The starting design was a 63-residue helical minibinder set against a UrcA family protein from Sphingomonas. Its second and third helices, with the loop between them, lay across a surface formed largely by the target's strands. All structures and outcomes described here are computed predictions, and none has been tested by experiment.

Target sequence: MPPETSGRLRIGAVKLLPIVALTLATTASPVMAQDHVVTLDHRSGSVEARYRGAVMVTHRQIGAVAPGGRASTLRCTWHADLAVTREARGTVGIAASRSFGRDGLFAGSRPGWCDTARRAIADEVASRAGEVDTHLRALAQEDHAPLRAELDRLHAGIGA

Starting binder sequence: SEERLKKMKELLERFKNDPEPKEKADEYFKEMLKILGEGLLSSKEFKVLMEFADYYEKVKAQN

This is the structural model for those sequences.
Amino acid sequence: MPPETSGRLRIGAVKLLPIVALTLATTASPVMAQDHVVTLDHRSGSVEARYRGAVMVTHRQIGAVAPGGRASTLRCTWHADLAVTREARGTVGIAASRSFGRDGLFAGSRPGWCDTARRAIADEVASRAGEVDTHLRALAQEDHAPLRAELDRLHAGIGA
Amino acid sequence: SEERLKKMKELLERFKNDPEPKEKADEYFKEMLKILGEGLLSSKEFKVLMEFADYYEKVKAQN
Repeated sequence: MPPETSGRLRIGAVKLLPIVALTLATTASPVMAQDHVVTLDHRSGSVEARYRGAVMVTHRQIGAVAPGGRASTLRCTWHADLAVTREARGTVGIAASRSFGRDGLFAGSRPGWCDTARRAIADEVASRAGEVDTHLRALAQEDHAPLRAELDRLHAGIGA
Repeated sequence: SEERLKKMKELLERFKNDPEPKEKADEYFKEMLKILGEGLLSSKEFKVLMEFADYYEKVKAQN
């Protein structure tokens, strides 16, 4: 991707320079959020772990507009990642947080400009909420061992 | 599908081996679009498409 370089024009507060492949316009946007809460028993007491999952969609505009009335090759490609934040709280001020996730839950491409495809892509991702819930629960299950290790360390530091 | 993925890989290899890549890049891109159609891509298909897009942009940026 050819980013801004010295000698390029600057346009006010908006930096509108790249012709194609605007990865600078690639912001991961949340299109869905889900919560999953579990309670774990630990030597330090009962611990509540709240897993908040957000599905983040990244778009990439590829192709070119054809001059002289030729057909455009514009394509909006996209992928969806699951970002998870876990916050665990115990009964005696124990707190443990972690951020993790799973890349590439879904991917696709659509003809045309990403700006016009954003809503349809978000709707497609939203229609897969059941698959997202399955991934979130699987990630939460995988997190139980790391969480217990964190709790063991915190408990040893308090109760020793 | 397996067949779509195979076609995408073959097209990418032909593009990478073409002696006139800048001049033919848009033709290769149009062929890729015919293979893709619409809808979801598998993880493997998405990786090939991203590799194709990266090469396309590299070639178009050459002087």

From the binder's second helix, Phe29, Lys30 and Leu33 gathered around the target's Thr73. In the loop, the binder's Leu40 rested against the target's Trp78 and Arg128, and Leu41 formed a backbone hydrogen bond with the target's Ala107. The third helix placed Phe46 against the target's Trp78, His79 and Ala107, and turned Asp54 and Glu57 toward the target's Arg60. This binder served as the initial working design, the best so far, on which each mutation was made and against which it was judged.

The first design carried Phe29Leu, in the second helix, where the phenylalanine ring had lain against the target's Ile62, Gly63 and Thr73. Judged against the working design, the mutation diminished predicted binding. The variant could not be placed on the target with confidence, so its contacts were unknown. Leucine is hydrophobic but smaller, and this interface may have depended on the broader cover of the ring. Phe29 stayed.

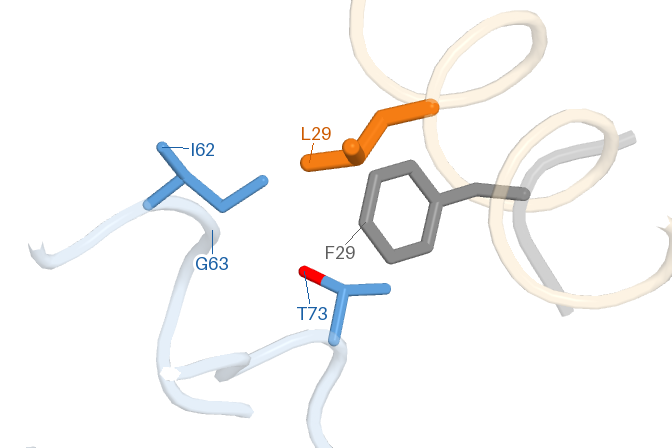
Phe29Leu beside the target's Ile62, Gly63 and Thr73, with the old side chain in gray, the new one in orange and target residues in blue. The close-ups each come from a single predicted structure, whose polar contacts are dashed; the text counts only contacts that most of the models share.

Gly37Tyr put an aromatic side chain on a loop residue whose backbone had hydrogen-bonded to the target's Arg75. With the tyrosine introduced, modelled binding became far looser, and no dependable pose emerged. Glycine takes little room and allows backbone angles that other residues resist, so tyrosine may have strained the loop or crowded the target. The glycine was retained.

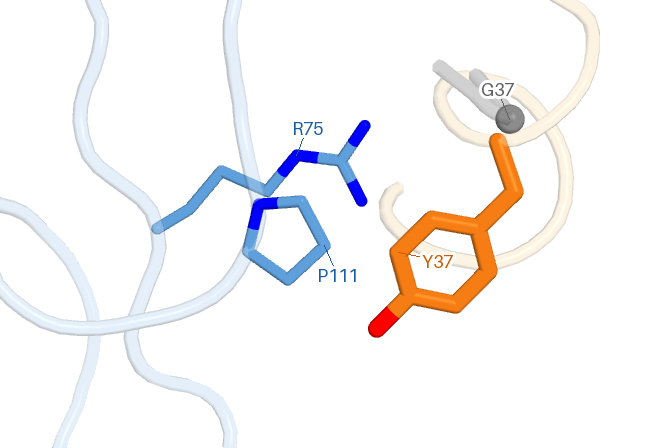
Gly37Tyr laid onto the earlier design's pose, with the target's Arg75 and Pro111.

Ala53Val enlarged a third-helix residue that had sat against the target's Ile62. Upon this mutation, the complex was predicted to form less readily, and the binder's position became uncertain. Valine branches close to the backbone and suits a helix less well than alanine, and it may also have been too bulky for a close approach to the isoleucine. It was not kept.

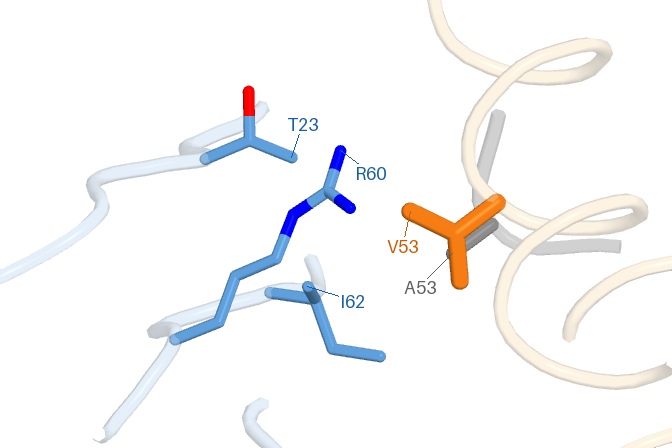
Ala53Val with the target's Thr23, Arg60 and Ile62.

Asp54Glu lengthened a third-helix side chain that had formed a salt bridge with the target's Arg60. The computed verdict was binding greatly weakened relative to the working design, with no reliable placement to inspect. Because the charge was preserved, the result suggested that the reach of the acid mattered, although there were no contacts to confirm this. Asp54 remained.

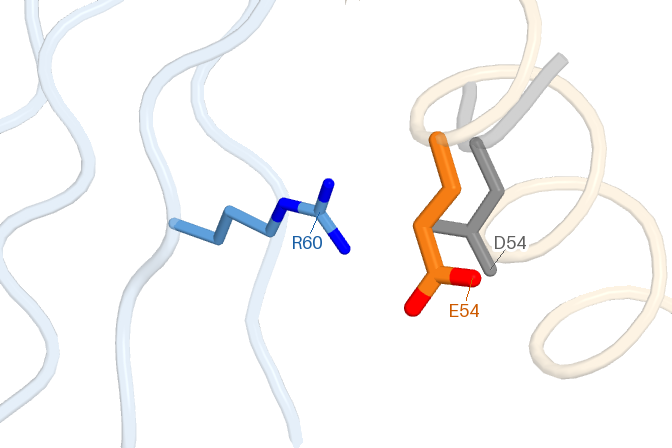
Asp54Glu next to the target's Arg60.

Glu57Phe replaced the acid one helical turn further on, which had also paired with the target's Arg60. This variant was predicted to lower affinity sharply, and how it would sit was unresolved. Phenylalanine cannot form a salt bridge, so the lost charge pairing was a likely cause, perhaps compounded by the bulk of the ring. The mutation was dropped.

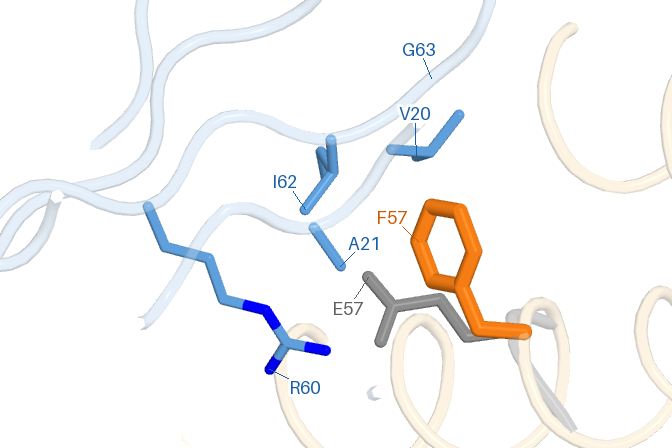
Glu57Phe superimposed on the earlier design's pose, near the target's Val20, Ala21, Arg60, Ile62 and Gly63.

Asp54Tyr exchanged the aspartate facing the target's Arg60 for a large, neutral aromatic residue. The resulting binder was expected to hold the target much more loosely, and it had no trustworthy pose. Both a longer acid and an uncharged ring had now fared badly here, which pointed to a preference for a short side chain, probably an acidic one. The working design was unchanged.

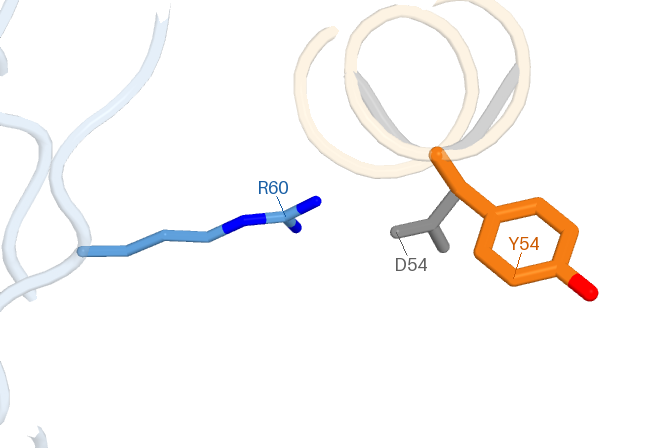
Asp54Tyr laid onto the earlier design's pose, with the target's Arg60.

Glu38Gly removed a loop side chain that had leaned on the target's Pro111. Compared with the working design, it reduced predicted binding and left the arrangement of the complex in doubt. The lost packing may have contributed, as may the flexibility of a loop that now held three consecutive glycines. Glu38 was left in place.

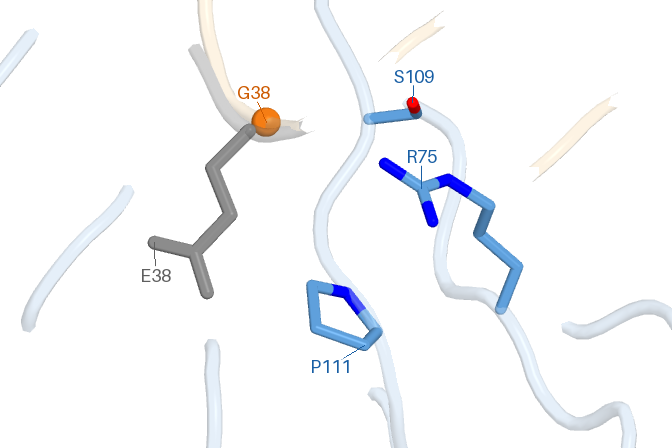
Glu38Gly with the target's Arg75, Ser109 and Pro111.

Met50Glu introduced a charge in the third helix, where methionine had packed against the target's Thr77. With this mutation, the model gave tighter binding. The new glutamate formed a salt bridge with the target's Arg60, joining the binder's Asp54 and Glu57 along one face of the helix. An arginine can engage several carboxylates, and this pairing was probably worth more than the methionine's nonpolar contact. The variant became the working design.

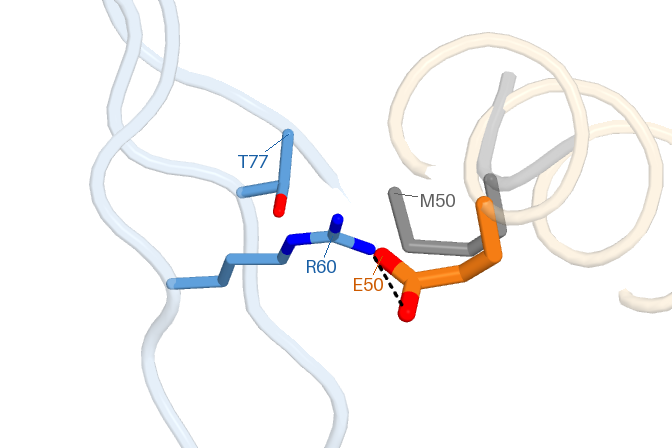
Met50Glu with the target's Arg60 and Thr77.

Lys30Gln changed a second-helix residue that had rested on the target's Thr73. After the substitution, the complex was predicted to form more readily. Glutamine lay against the same threonine, so the contacts did not explain the difference. One possibility was that removing a positive charge helped beside a target surface rich in arginine. Gln30 was carried forward with Glu50.

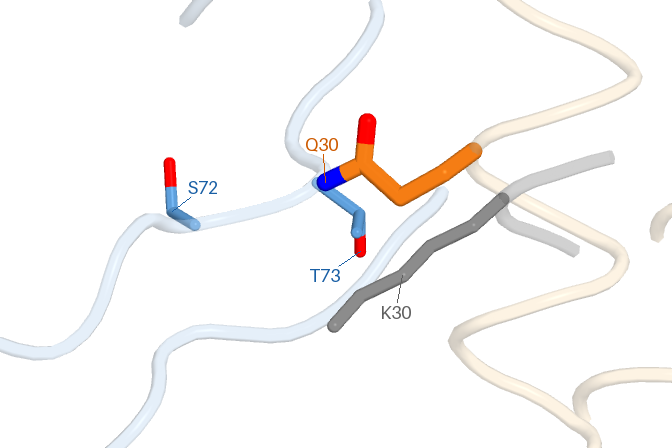
Lys30Gln beside the target's Ser72 and Thr73.

Leu33Asn put a small polar residue in the second helix, where leucine had packed against the target's Thr73 and Arg75. Predicted binding was greatly improved relative to the working design. Asn33 hydrogen-bonded to the target backbone at Ala71, Ser72 and Leu74, and engaged the target's Arg75 through both its side chain and its backbone. The binder's Asp26 also came to touch the target's Thr73, and Phe29 extended onto the target's Leu74 and Arg75, while Glu38 left the target's Pro111. Exposed backbone groups and an arginine probably suited a compact polar partner better than a leucine, which can hydrogen-bond to neither through its side chain. The working design now held Lys30Gln+Leu33Asn+Met50Glu.

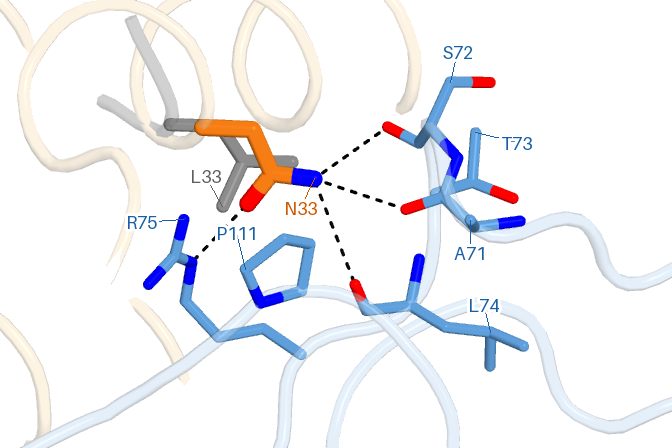
Leu33Asn among the target's Ala71, Ser72, Thr73, Leu74, Arg75 and Pro111.

Glu27Asp shortened a second-helix residue that had made no consistent contact with the target. The variant was classed as roughly preserving predicted affinity. Asp27 only grazed the target's Arg70. Nearby, the binder's Gln30 traded its hydrogen bond to the target's Ser72 for one to the backbone of Ala71, and the contacts of Asp26 with the target's Thr73 and of Phe29 with its Leu74 lapsed. Position 27 seemed too peripheral for the length of its acid to matter, and the mutation was not adopted.

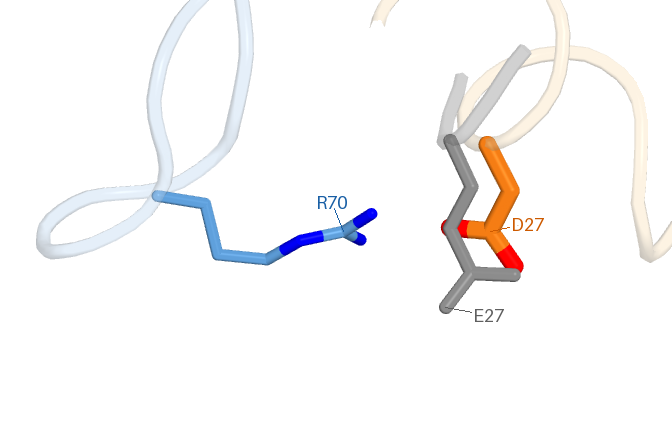
Glu27Asp near the target's Arg70.

Glu38Asn neutralized the loop glutamate, which in the current working design packed against the target's Arg110 and formed a salt bridge with it. This binder was expected to hold the target about as well as its parent. Asparagine kept the packing and made a hydrogen bond in place of the salt bridge, while the second helix shifted its contacts much as in the previous design. The charge therefore appeared dispensable, but with no clear gain Glu38 stayed.

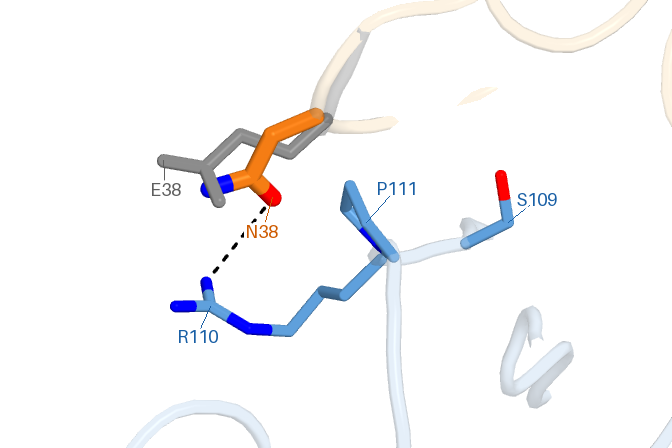
Glu38Asn with the target's Ser109, Arg110 and Pro111.

Glu38Tyr placed an aromatic ring at that same position, again replacing the acid paired with the target's Arg110. Set against the working design, it brought no appreciable change in predicted binding. Tyrosine packed on the arginine without a salt bridge or hydrogen bond. Quite different side chains thus seemed able to cover this spot. Glycine, which offers none, had done worse, although it was tried in the starting design. Tyr38 was not taken forward.

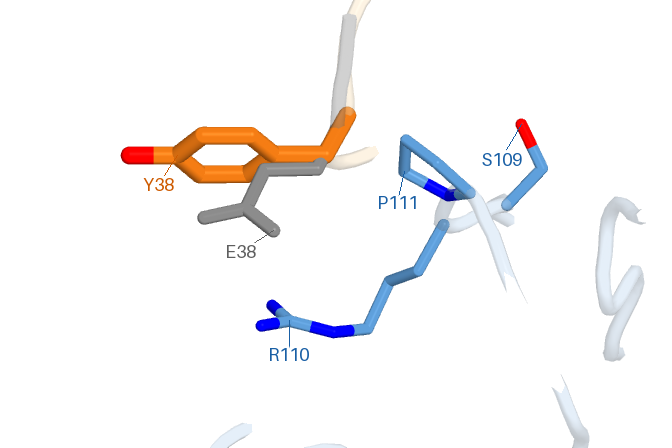
Glu38Tyr with the target's Ser109, Arg110 and Pro111.

Glu50Phe replaced the third-helix glutamate that now both paired with the target's Arg60 and hydrogen-bonded to its Thr77. Introducing the ring loosened modelled binding. Phenylalanine lay against the arginine but made neither polar interaction, and new hydrogen bonds from the binder's Gln30 and Tyr56 evidently did not compensate. Glutamate had now outperformed both methionine and phenylalanine, supporting the inference that this site favored an acid over hydrophobic packing. Glu50 was kept.

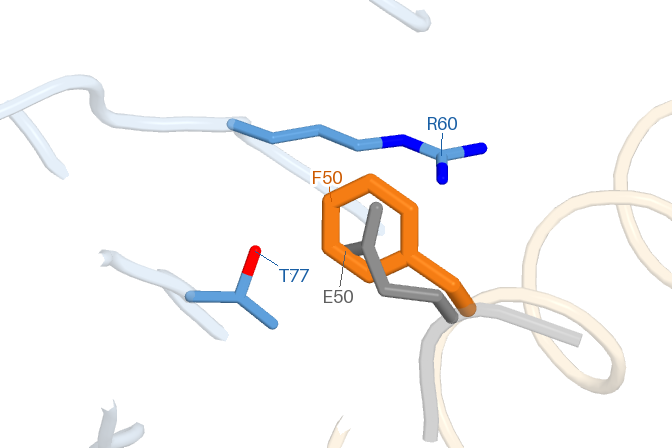
Glu50Phe with the target's Arg60 and Thr77.

Asn33Asp converted the amide that bonded to the target's Arg75, and to its backbone at Ala71, Ser72 and Leu74, into an acid of similar size. Upon this change, the complex was predicted to form about as readily. Aspartate made a salt bridge with the arginine in place of those hydrogen bonds, while the binder's Gln30 lost touch with the target's Ser72 and Leu49 with its Arg75. The charge pairing may have offset these losses, suggesting that a short polar residue mattered more than any particular hydrogen bond. Asn33 remained.

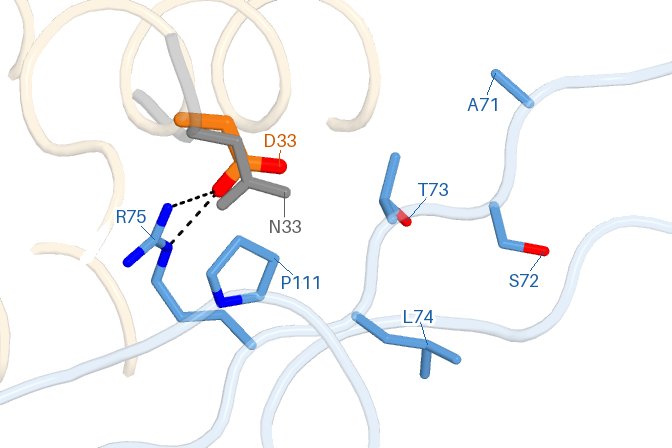
Asn33Asp among the target's Ala71, Ser72, Thr73, Leu74, Arg75 and Pro111.

Phe29Leu was then made in the current working design, where the ring spanned the target's Ile62, Gly63, Thr73, Leu74 and Arg75. Computed binding was essentially unchanged. Leucine touched only the target's Ile62 and Thr73, and the binder's Asp26 and Asn33 gained hydrogen bonds to that threonine, although Gln30 left the target's Ser72 and Asn33 lost its bond to Ala71. The same mutation had been unfavorable in the starting design, so the interactions added since then may have made the ring less necessary. Phe29 was retained.

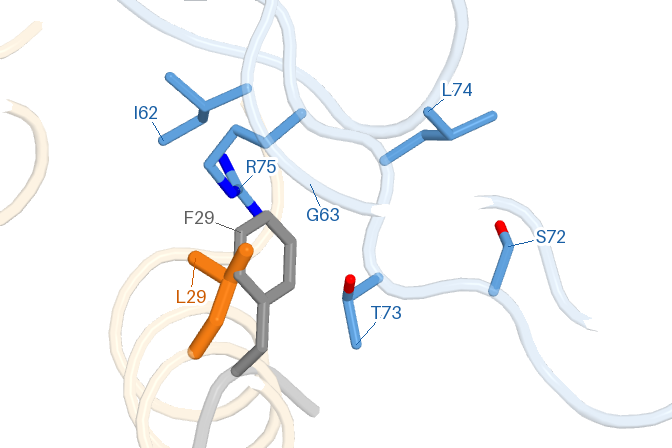
Phe29Leu with the target's Ile62, Gly63, Ser72, Thr73, Leu74 and Arg75.

The best design overall was Lys30Gln+Leu33Asn+Met50Glu. It was predicted to bind far better than the starting design, and its interface was modelled with confidence.

Final binder sequence: SEERLKKMKELLERFKNDPEPKEKADEYFQEMNKILGEGLLSSKEFKVLEEFADYYEKVKAQN

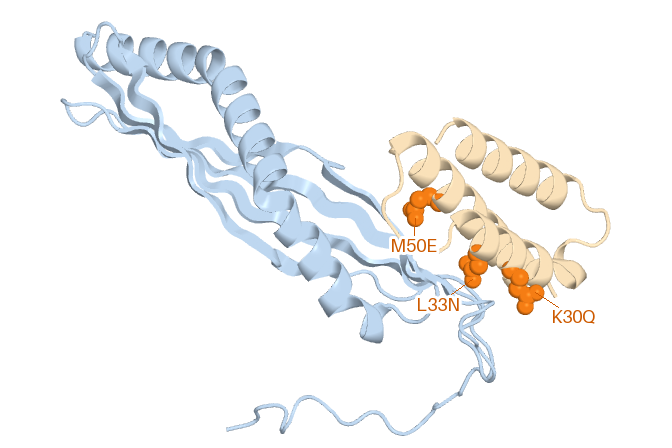
The final complex, with the target in pale blue, the binder in pale orange and the side chains that differ from the start as orange spheres.

Taken together, the predictions favored polar partners for the target's Arg60 and Arg75. Facing Arg60, the preferred binder had an acidic row of Glu50, Asp54 and Glu57. Facing Arg75 and the neighboring target backbone, it had a short polar residue at position 33, asparagine or aspartate, and the move from leucine to asparagine gave the largest predicted gain. Glutamine was preferred to lysine at binder position 30, while position 38 accepted glutamate, asparagine or tyrosine against the target's Arg110.

Around the target's Ile62, the predictions favored a small Ala53 and a hydrophobic residue at binder position 29, where phenylalanine was the safer choice across both backgrounds. The binder's Leu40 and Phe46 covered the target's Trp78, and the backbones of Gly39 and Leu41 paired with the target's Ser109 and Ala107, but these positions were never varied. The changes to avoid, on the computed evidence, were aromatic residues in the acidic row, a longer acid at position 54, valine at 53, a bulky replacement for Gly37 and glycine at 38.